Target, the N-terminal domain-containing protein of the bacterial co-chaperone DjlA: MEKLDELKKSLLADGKIDKEEVEQLRKVLYADGVIDAEEVAFLFELNDAVSGENNAPEWKEFFVEAISDNILADGEIDEEEVKILSEKIGADGQVDETEKALLLNLKAKAKNFPAALDSLLK

Starting binder, a nanobody: QVQLQESGGGLVQAGGSLRLSCTASGRTFSNYSMGWFRQAPGKDREFVAAISAYLGTTDNAGSVKGRFTISRDNAKNTVYLQMNSLKPEDTAVYYCAALRGYYSTEPEYYSYWGQGTQVTVSS

In silico complex, binder last:
């Protein structure tokens, strides 16, 4: 959406995400009380852009918390979510620390952790 | 239908301790961040502490850092606030609150609130 494109430009002005920008993300993405699939895709795009930068610890926390909230809404990871996660994680050829933290949280919290996602952890 | 109920408030001498509890009914709050806020007479509600939904990350207001500890027990659908080294300035009504997803220090983002429990710290 146009809103997310503008937000991305603003957040990436200095190439990293600080604590204040995480609060801005929360305001925009949770405006209707839940995060949706488009917003999940946006978070992966943002992470790709700032991967390896000196981001605030709150960025990794927000990334993991927001995406887990979407994926684990009923406590299970369905086939569509496996497809999305497999496509987005490691898109630049490596699974970064933030993406690993997400996978580890999903493995710990999901009722059933699919083998396809476990392979991304090595 | 969804209710948050605080307990554990009361009168305590300065330097003392209290543990507040907040139990949710009507739904499971495992995917909610939980927070404690407080309000002294004539003041706005202020952030005290929060614990995130999935990672269990905690945040505390600077005025209570090192003295108050938030924790949660999802099996009991309960969040706790351990308050140590209490000061008269901690006197307030303490409110439990719940927020879907990532926590905030701003009260306006919280969707569910308890009725509050009074904490009074005498000098």
């Amino acid at each position: 959406m146009e809103k997310l494109d503008e937000l991305k430009k603003s957040l990436l002005a200095d190439g990293k995400i600080d604590k204040e920008e995480v609060e801005q993300l929360r305001k925009v993405l949770y405006a209707d009380g839940v995060i949706d699939a488009e917003e999940v895709a946006f978070l992966f795009e943002l992470n790709d852009a700032v991967s390896g930068e000196n981001n605030a610890p709150e960025w990794k926390e927000f990334f993991v918390e927001a995406i887990s909230d979407n994926i684990l809404a009923d406590g299970e990871i369905d086939e569509e979510e496996v497809k999305i996660l497999s496509e987005k994680i490691g898109a630049d050829g490596q699974v970064d620390e933030t993406e690993k933290a997400l996978l580890l949280n999903l493995k710990a919290k999901a009722k059933n952790f699919p083998a396809a996602l476990d392979s991304l952890l090595k | 239908q969804v209710q948050l109920q605080e307990s554990g408030g009361g009168l305590v001498q300065a330097g003392g301790s209290l543990r507040l509890s907040c139990t949710a009914s009507g739904r499971t709050f495992s995917n909610y961040s939980m927070g404690w806020f407080r309000q002294a007479p004539g003041k706005d509600r202020e952030f005290v502490a929060a614990i995130s939904a999935y990672l269990g990350t905690t945040d505390n207001a600077g005025s209570v850092k090192g003295r108050f500890t938030i924790s949660r027990d999802n099996a009991k659908n309960t969040v706790y606030l351990q308050m140590n080294s209490l000061k008269p300035e901690d006197t307030a009504v303490y409110y439990c609150a719940a927020l879907r997803g990532y926590y905030s220090t701003e009260p306006e983002y919280y969707s569910y609130w308890g009725q509050g429990t009074q904490v009074t710290v005498s000098s």

The site is mostly helical. On the target, an acidic stretch holding Glu61, Glu65 and Asp69 is flanked by Arg26, Lys27 and Lys109, and the nanobody meets it with its CDR2 and CDR3 loops. Residues are numbered sequentially along each chain rather than by an antibody scheme. All structures and binding changes here are computed, not measured. Every swap is on the binder, and each design is compared with its parent, the best design so far.

Problem: What does Y102F, in CDR3, do to the starting design?

Solution: It comes out far behind in the prediction. Binder Tyr102 lies against target Glu61, Phe62 and Glu65, and its backbone hydrogen-bonds to Arg26. Phenylalanine removes only the hydroxyl, yet the model can no longer place the binder reliably. The old contacts don't explain so large a loss.

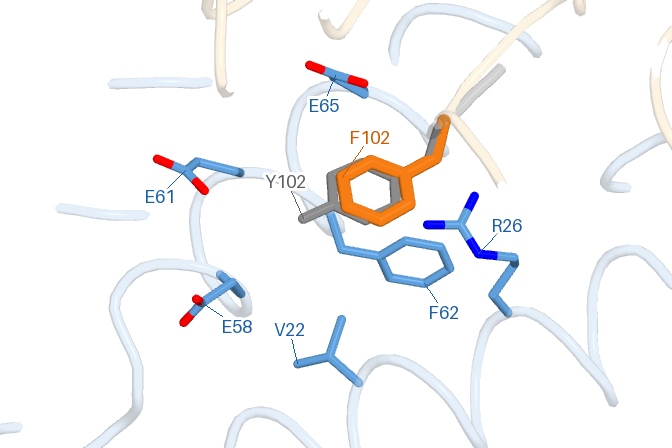
Y102F near target Arg26, Glu61, Phe62 and Glu65, with the old side chain gray, the new one orange and target residues blue. In every panel, a dashed line is a polar contact in that particular model; the discussion ignores those that don't recur across predictions.

Problem: How do Y54N and L55R in CDR2 fare alongside Y103E in CDR3?

Solution: The design falls far behind, with no dependable predicted pose. Binder Tyr54 covers target Glu65, Ser68 and Asp69, while Leu55 rests on Val64 and its neighbors. Polar replacements probably spoil that packing, and Glu103 adds negative charge near an acidic surface.

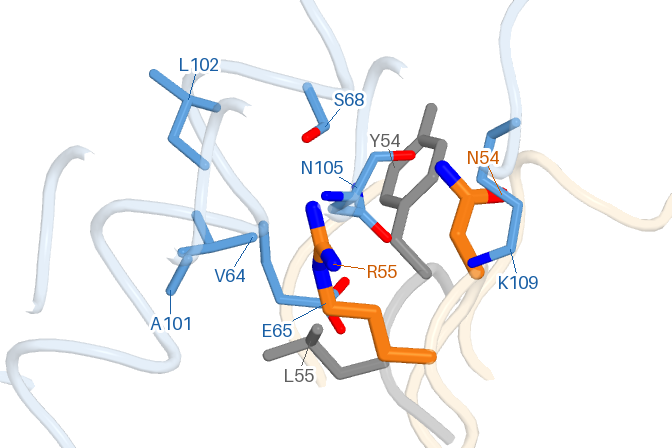
Y54N and L55R, laid onto the parent's pose, near target Val64, Glu65 and Ser68.

Problem: What about S52T in CDR2, with L99I and Y103R in CDR3?

Solution: This design comes out ahead in the prediction and becomes the parent. Binder Thr52 keeps serine's hydrogen bond to target Glu65 and adds packing against Glu61 and Glu65. Ile99 touches target Arg26 as leucine did. Where Tyr103 only grazed Arg26, Arg103 forms a salt bridge with target Glu61, which also gains hydrogen bonds from binder Thr57 and Tyr102. Better pairing with that carboxylate is a plausible cause, though no swap is isolated.

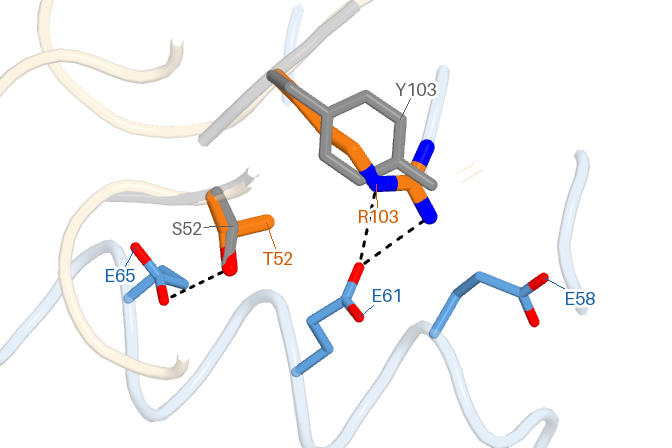
S52T and Y103R with target Glu58, Glu61 and Glu65.

Problem: Where does the combination T57L, R100N and G101E land?

Solution: Far behind in the prediction, with its placement uncertain. Leucine cannot repeat binder Thr57's hydrogen bond to target Glu61, and asparagine lacks the charge for Arg100's salt bridge to target Asp69. Glu101 may also bring an acid too near that aspartate.

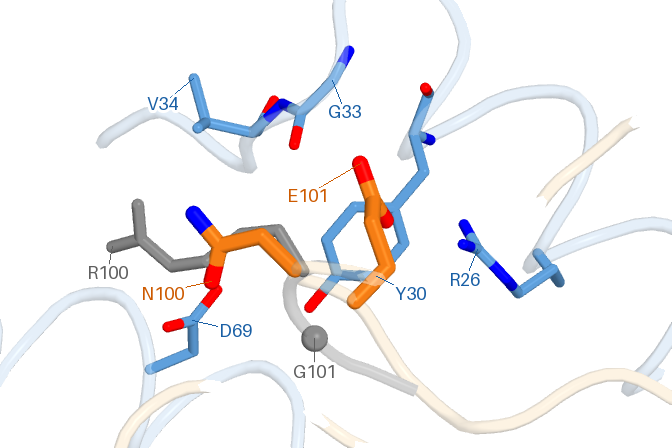
R100N and G101E, laid onto the parent's pose, near target Arg26, Tyr30 and Asp69.

Problem: What follows from Y109N, late in CDR3?

Solution: The prediction comes out about level, so the parent stays. Binder Tyr109 leans on target Lys27, whereas asparagine makes no lasting contact. Elsewhere, binder Thr57 picks up packing on target Glu61. The ring at 109 seems dispensable.

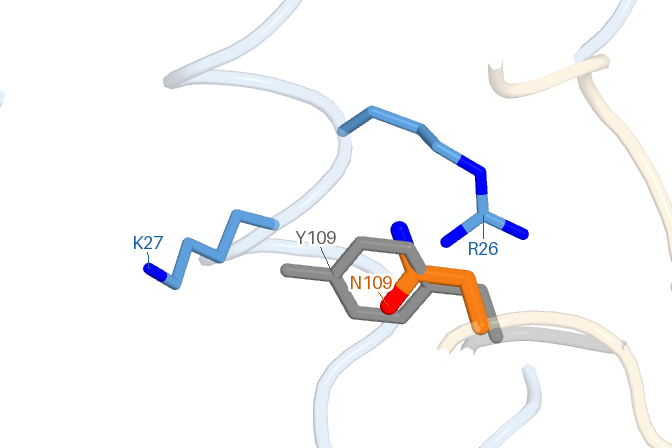
Y109N beside target Arg26 and Lys27.

Problem: And if Y109N is joined by R100K and R103L?

Solution: The design drops far behind, and the model finds no convincing pose. Since Y109N alone is neutral, suspicion falls on the binder's arginines. Leu103 cannot form a salt bridge with target Glu61, and Lys100, though still positive, may not match arginine's reach toward target Asp69.

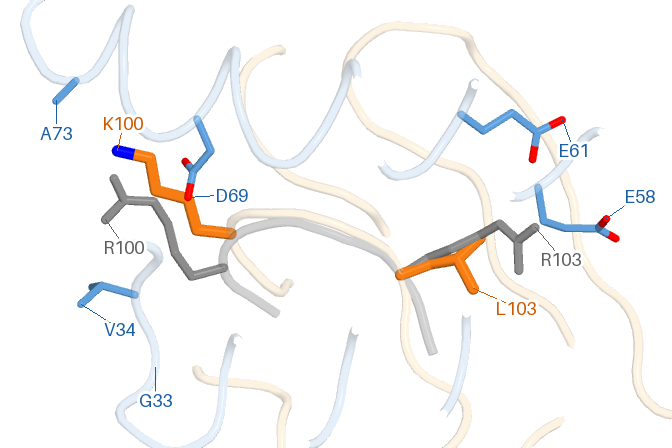
R100K and R103L with target Glu58, Glu61 and Asp69.

Problem: How does the parent respond to T52V, Y54L and R100P?

Solution: The variant trails far behind in the prediction, without a reliable pose. Valine lacks the hydroxyl that binder Thr52 offers target Glu65. Leu54 and Pro100 give up a hydrogen bond and a salt bridge to target Asp69. Leaving those acids without partners is a likely cost, and proline may also distort CDR3.

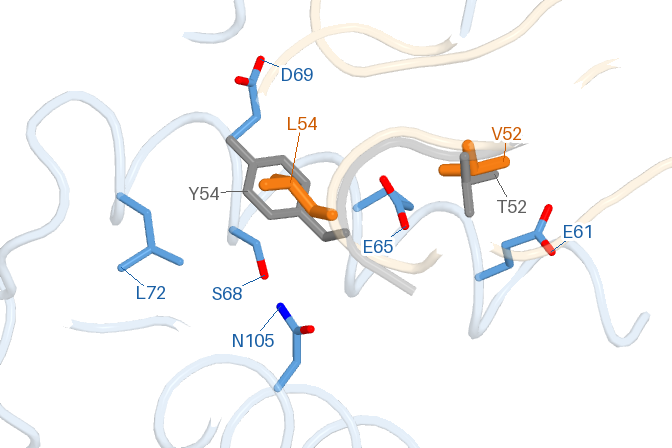
Y54L and T52V, laid onto the parent's pose, near target Glu65, Ser68 and Asp69.

Problem: What happens with one swap in each CDR: Y32H, G56E and S111D?

Solution: The design comes out ahead in the prediction and takes over as parent. Binder Gly56 only brushed target Glu65, but Glu56 reaches target Lys109 for a salt bridge. Positions 32 and 111 make no steady contact before or after. Around target Arg26, binder Ser104 and Tyr109 gain packing, while Ile99's packing and Tyr102's backbone bond go. Any of these changes could contribute.

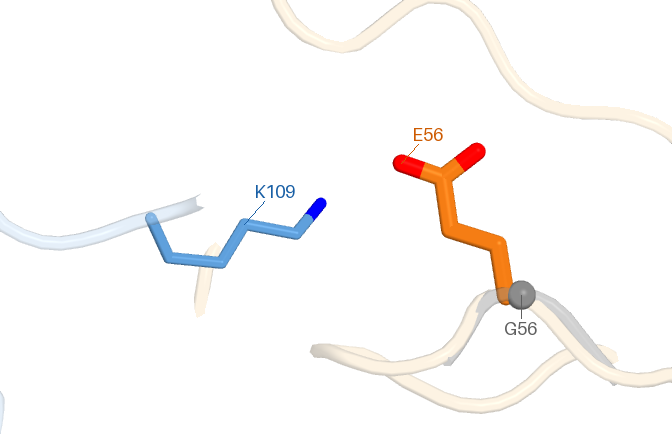
G56E with target Lys109.

Problem: Next come T52Y, Y54K and G101I. What is the result?

Solution: Predicted binding ends up far behind, and the pose is unresolved. Lysine could suit an acidic patch, but it lacks the flat ring that binder Tyr54 lays across target Glu65, Ser68, Asp69 and Leu72. Tyr52 and Ile101 also put bulk where small residues sat, which may crowd the interface.

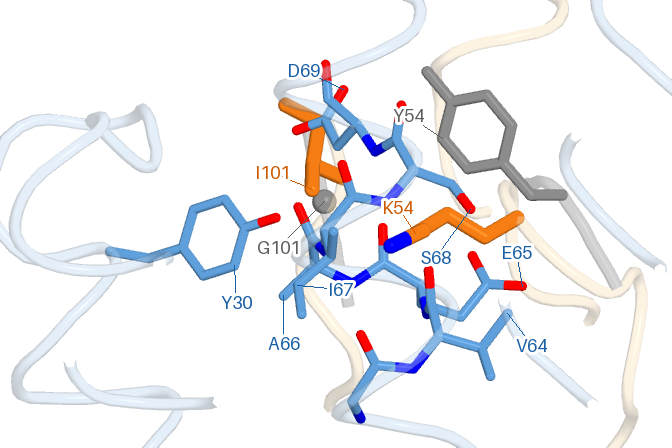
Y54K and G101I, laid onto the parent's pose, near target Tyr30, Glu65 and Asp69.

Problem: What does G101W do by itself?

Solution: It comes out far behind, again with no trustworthy predicted pose. Binder Gly101 scarcely touches target Tyr30 and Asp69, but light contact need not mean spare room. The loop probably needs glycine's small size or backbone freedom, which also fits the designs carrying Glu101 and Ile101.

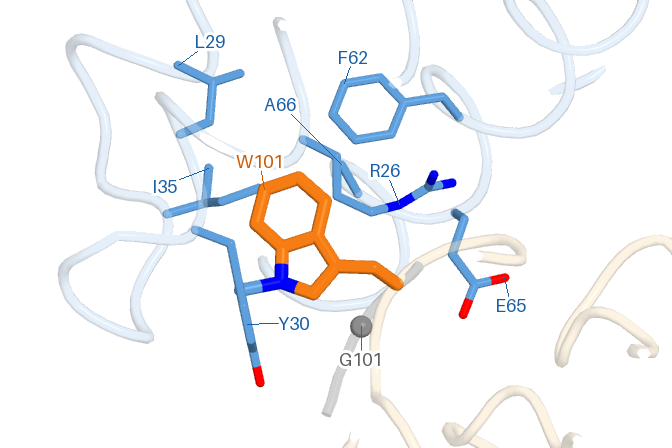
G101W with target Arg26, Tyr30, Phe62 and Glu65.

Problem: How do Y54W, L55V and Y102F compare with the parent?

Solution: They finish far behind in the prediction, although the binder still docks. Trp54 reproduces tyrosine's contacts. The shorter Val55 keeps its packing on target Val64 but loses that on Glu61, Glu65 and Asn105. Phe102 still packs, but the hydrogen bond to target Glu61 disappears, as does binder Thr57's. Thinner contact around Glu61 may be the problem, and Y102F has already fared badly alone.

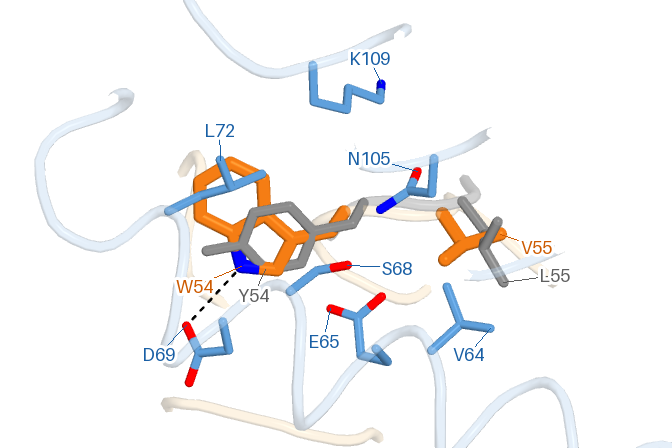
Y54W and L55V with target Val64, Glu65, Asp69 and Asn105.

Problem: What about Y109L?

Solution: Leucine comes out ahead in the prediction, making this the new parent. Binder Tyr109 touched both target Arg26 and Lys27, while Leu109 touches only Lys27. Arg26 now packs against binder Ile99 and hydrogen-bonds to the backbones of Arg100 and Tyr102. Leucine may free Arg26 to settle against the loop while keeping the Lys27 contact that asparagine lost.

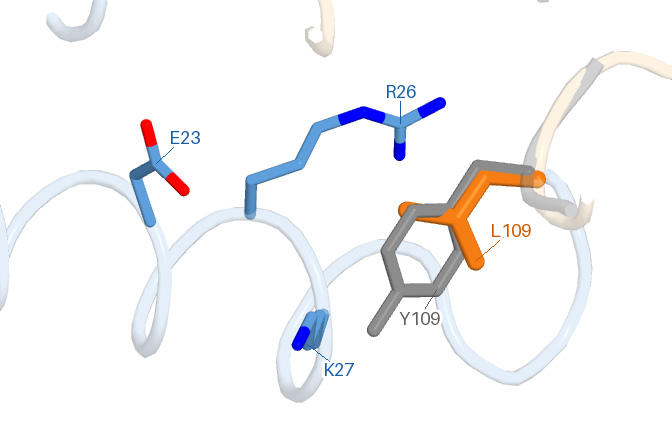
Y109L with target Glu23, Arg26 and Lys27.

Problem: How does R100V fare on its own?

Solution: It comes out behind in the prediction. Binder Val100 keeps the backbone bond to target Arg26 and touches Gly33, but arginine's packing and salt bridge with Asp69 are gone. A small hydrophobic contact apparently cannot replace that pairing.

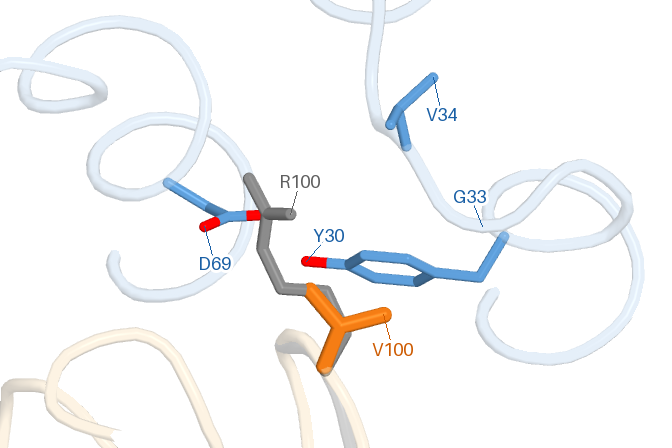
R100V with target Tyr30, Gly33, Val34 and Asp69.

Problem: What is the effect of E56N in CDR2?

Solution: The prediction is roughly even, and the parent is kept. Binder Asn56 gives up the salt bridge to target Lys109 and merely skims Glu65, while Tyr102 gains contact with target Val22. The bridge appears optional, so it may not explain the gain when Glu56 arrived.

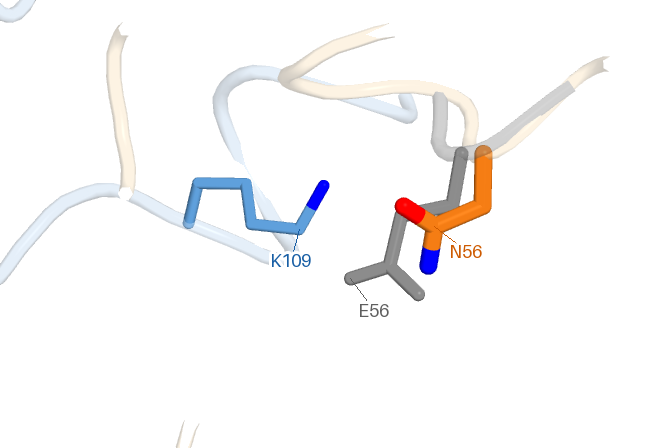
E56N with target Lys109.

Problem: Where do T52Q, I99Q and Y102M leave the design?

Solution: Far behind, with the model unsure where the binder sits. Methionine has neither the ring nor the hydroxyl that binder Tyr102 uses against target Glu61 and its neighbors. Gln52 may be too long for threonine's place by target Glu65, and Gln99 replaces a hydrophobic contact with target Arg26.

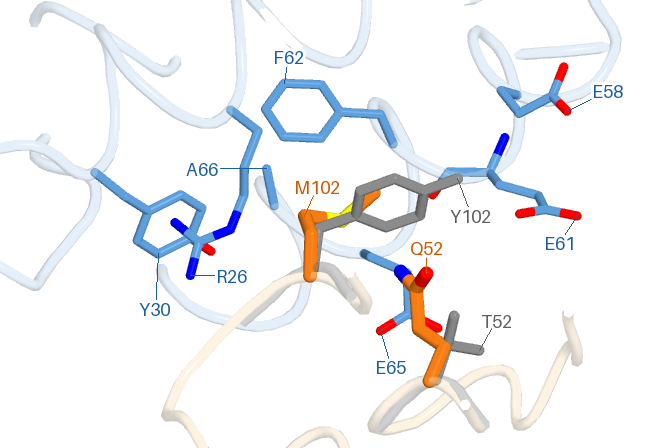
Y102M and T52Q, laid onto the parent's pose, near target Glu61, Phe62 and Glu65.

Problem: What comes of T52G, T57S and E106D?

Solution: This design comes out behind in the prediction. Binder Ser57 keeps threonine's contacts with target Glu61, and Asp106 keeps the salt bridge to target Lys27 while easing away from the like-charged Glu23. Gly52, however, loses the hydrogen bond and packing on target Glu65, and binder Glu56's bridge also lapses. Position 52 is the likeliest cause, though it is not tested alone.

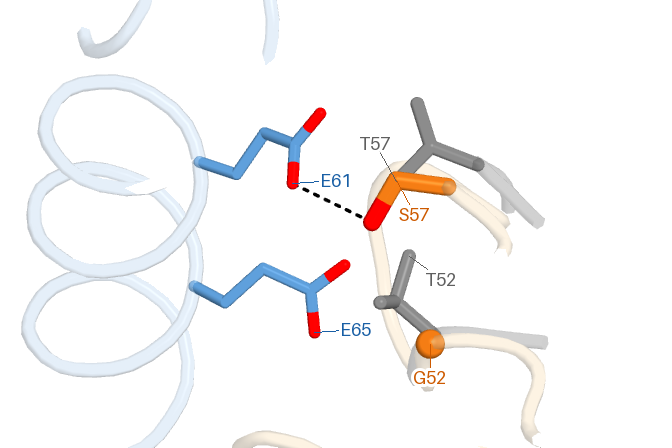
T57S and T52G with target Glu61 and Glu65.

The best design overall is the one made by Y109L, which also carries Y32H, S52T, G56E, L99I, Y103R and S111D. It comes out far ahead of the start in the prediction, with a confidently modelled interface.

Final sequence: QVQLQESGGGLVQAGGSLRLSCTASGRTFSNHSMGWFRQAPGKDREFVAAITAYLETTDNAGSVKGRFTISRDNAKNTVYLQMNSLKPEDTAVYYCAAIRGYRSTEPELYDYWGQGTQVTVSS

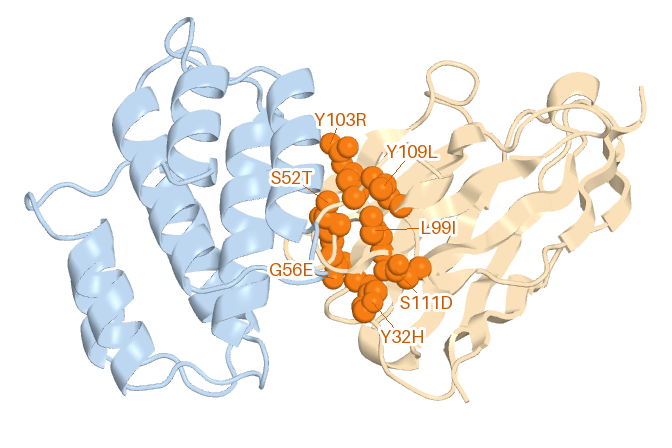
The final complex, with the target pale blue, the binder pale orange and side chains that differ from the start as orange spheres.

The predictions favor a binder that supplies partners for target Glu61, Glu65 and Asp69. In CDR2, that means small hydroxyl-bearing side chains at 52 and 57, an aromatic ring at 54 and leucine at 55, with the backbone of 53 to 55 bonding to Glu65. In CDR3, it means Arg100 for Asp69, glycine at 101, and Tyr102 and Arg103 for Glu61. Single swaps support the choices at 100, 101 and 102, while the others rest on combined changes.

Toward target Arg26 and Lys27, the predictions favor aliphatic side chains at binder 99 and 109, and the acid at 56 is optional. They argue against adding bulk at 101, removing Tyr102's hydroxyl, or trading the polar and positive groups that face the target's acids for hydrophobic ones.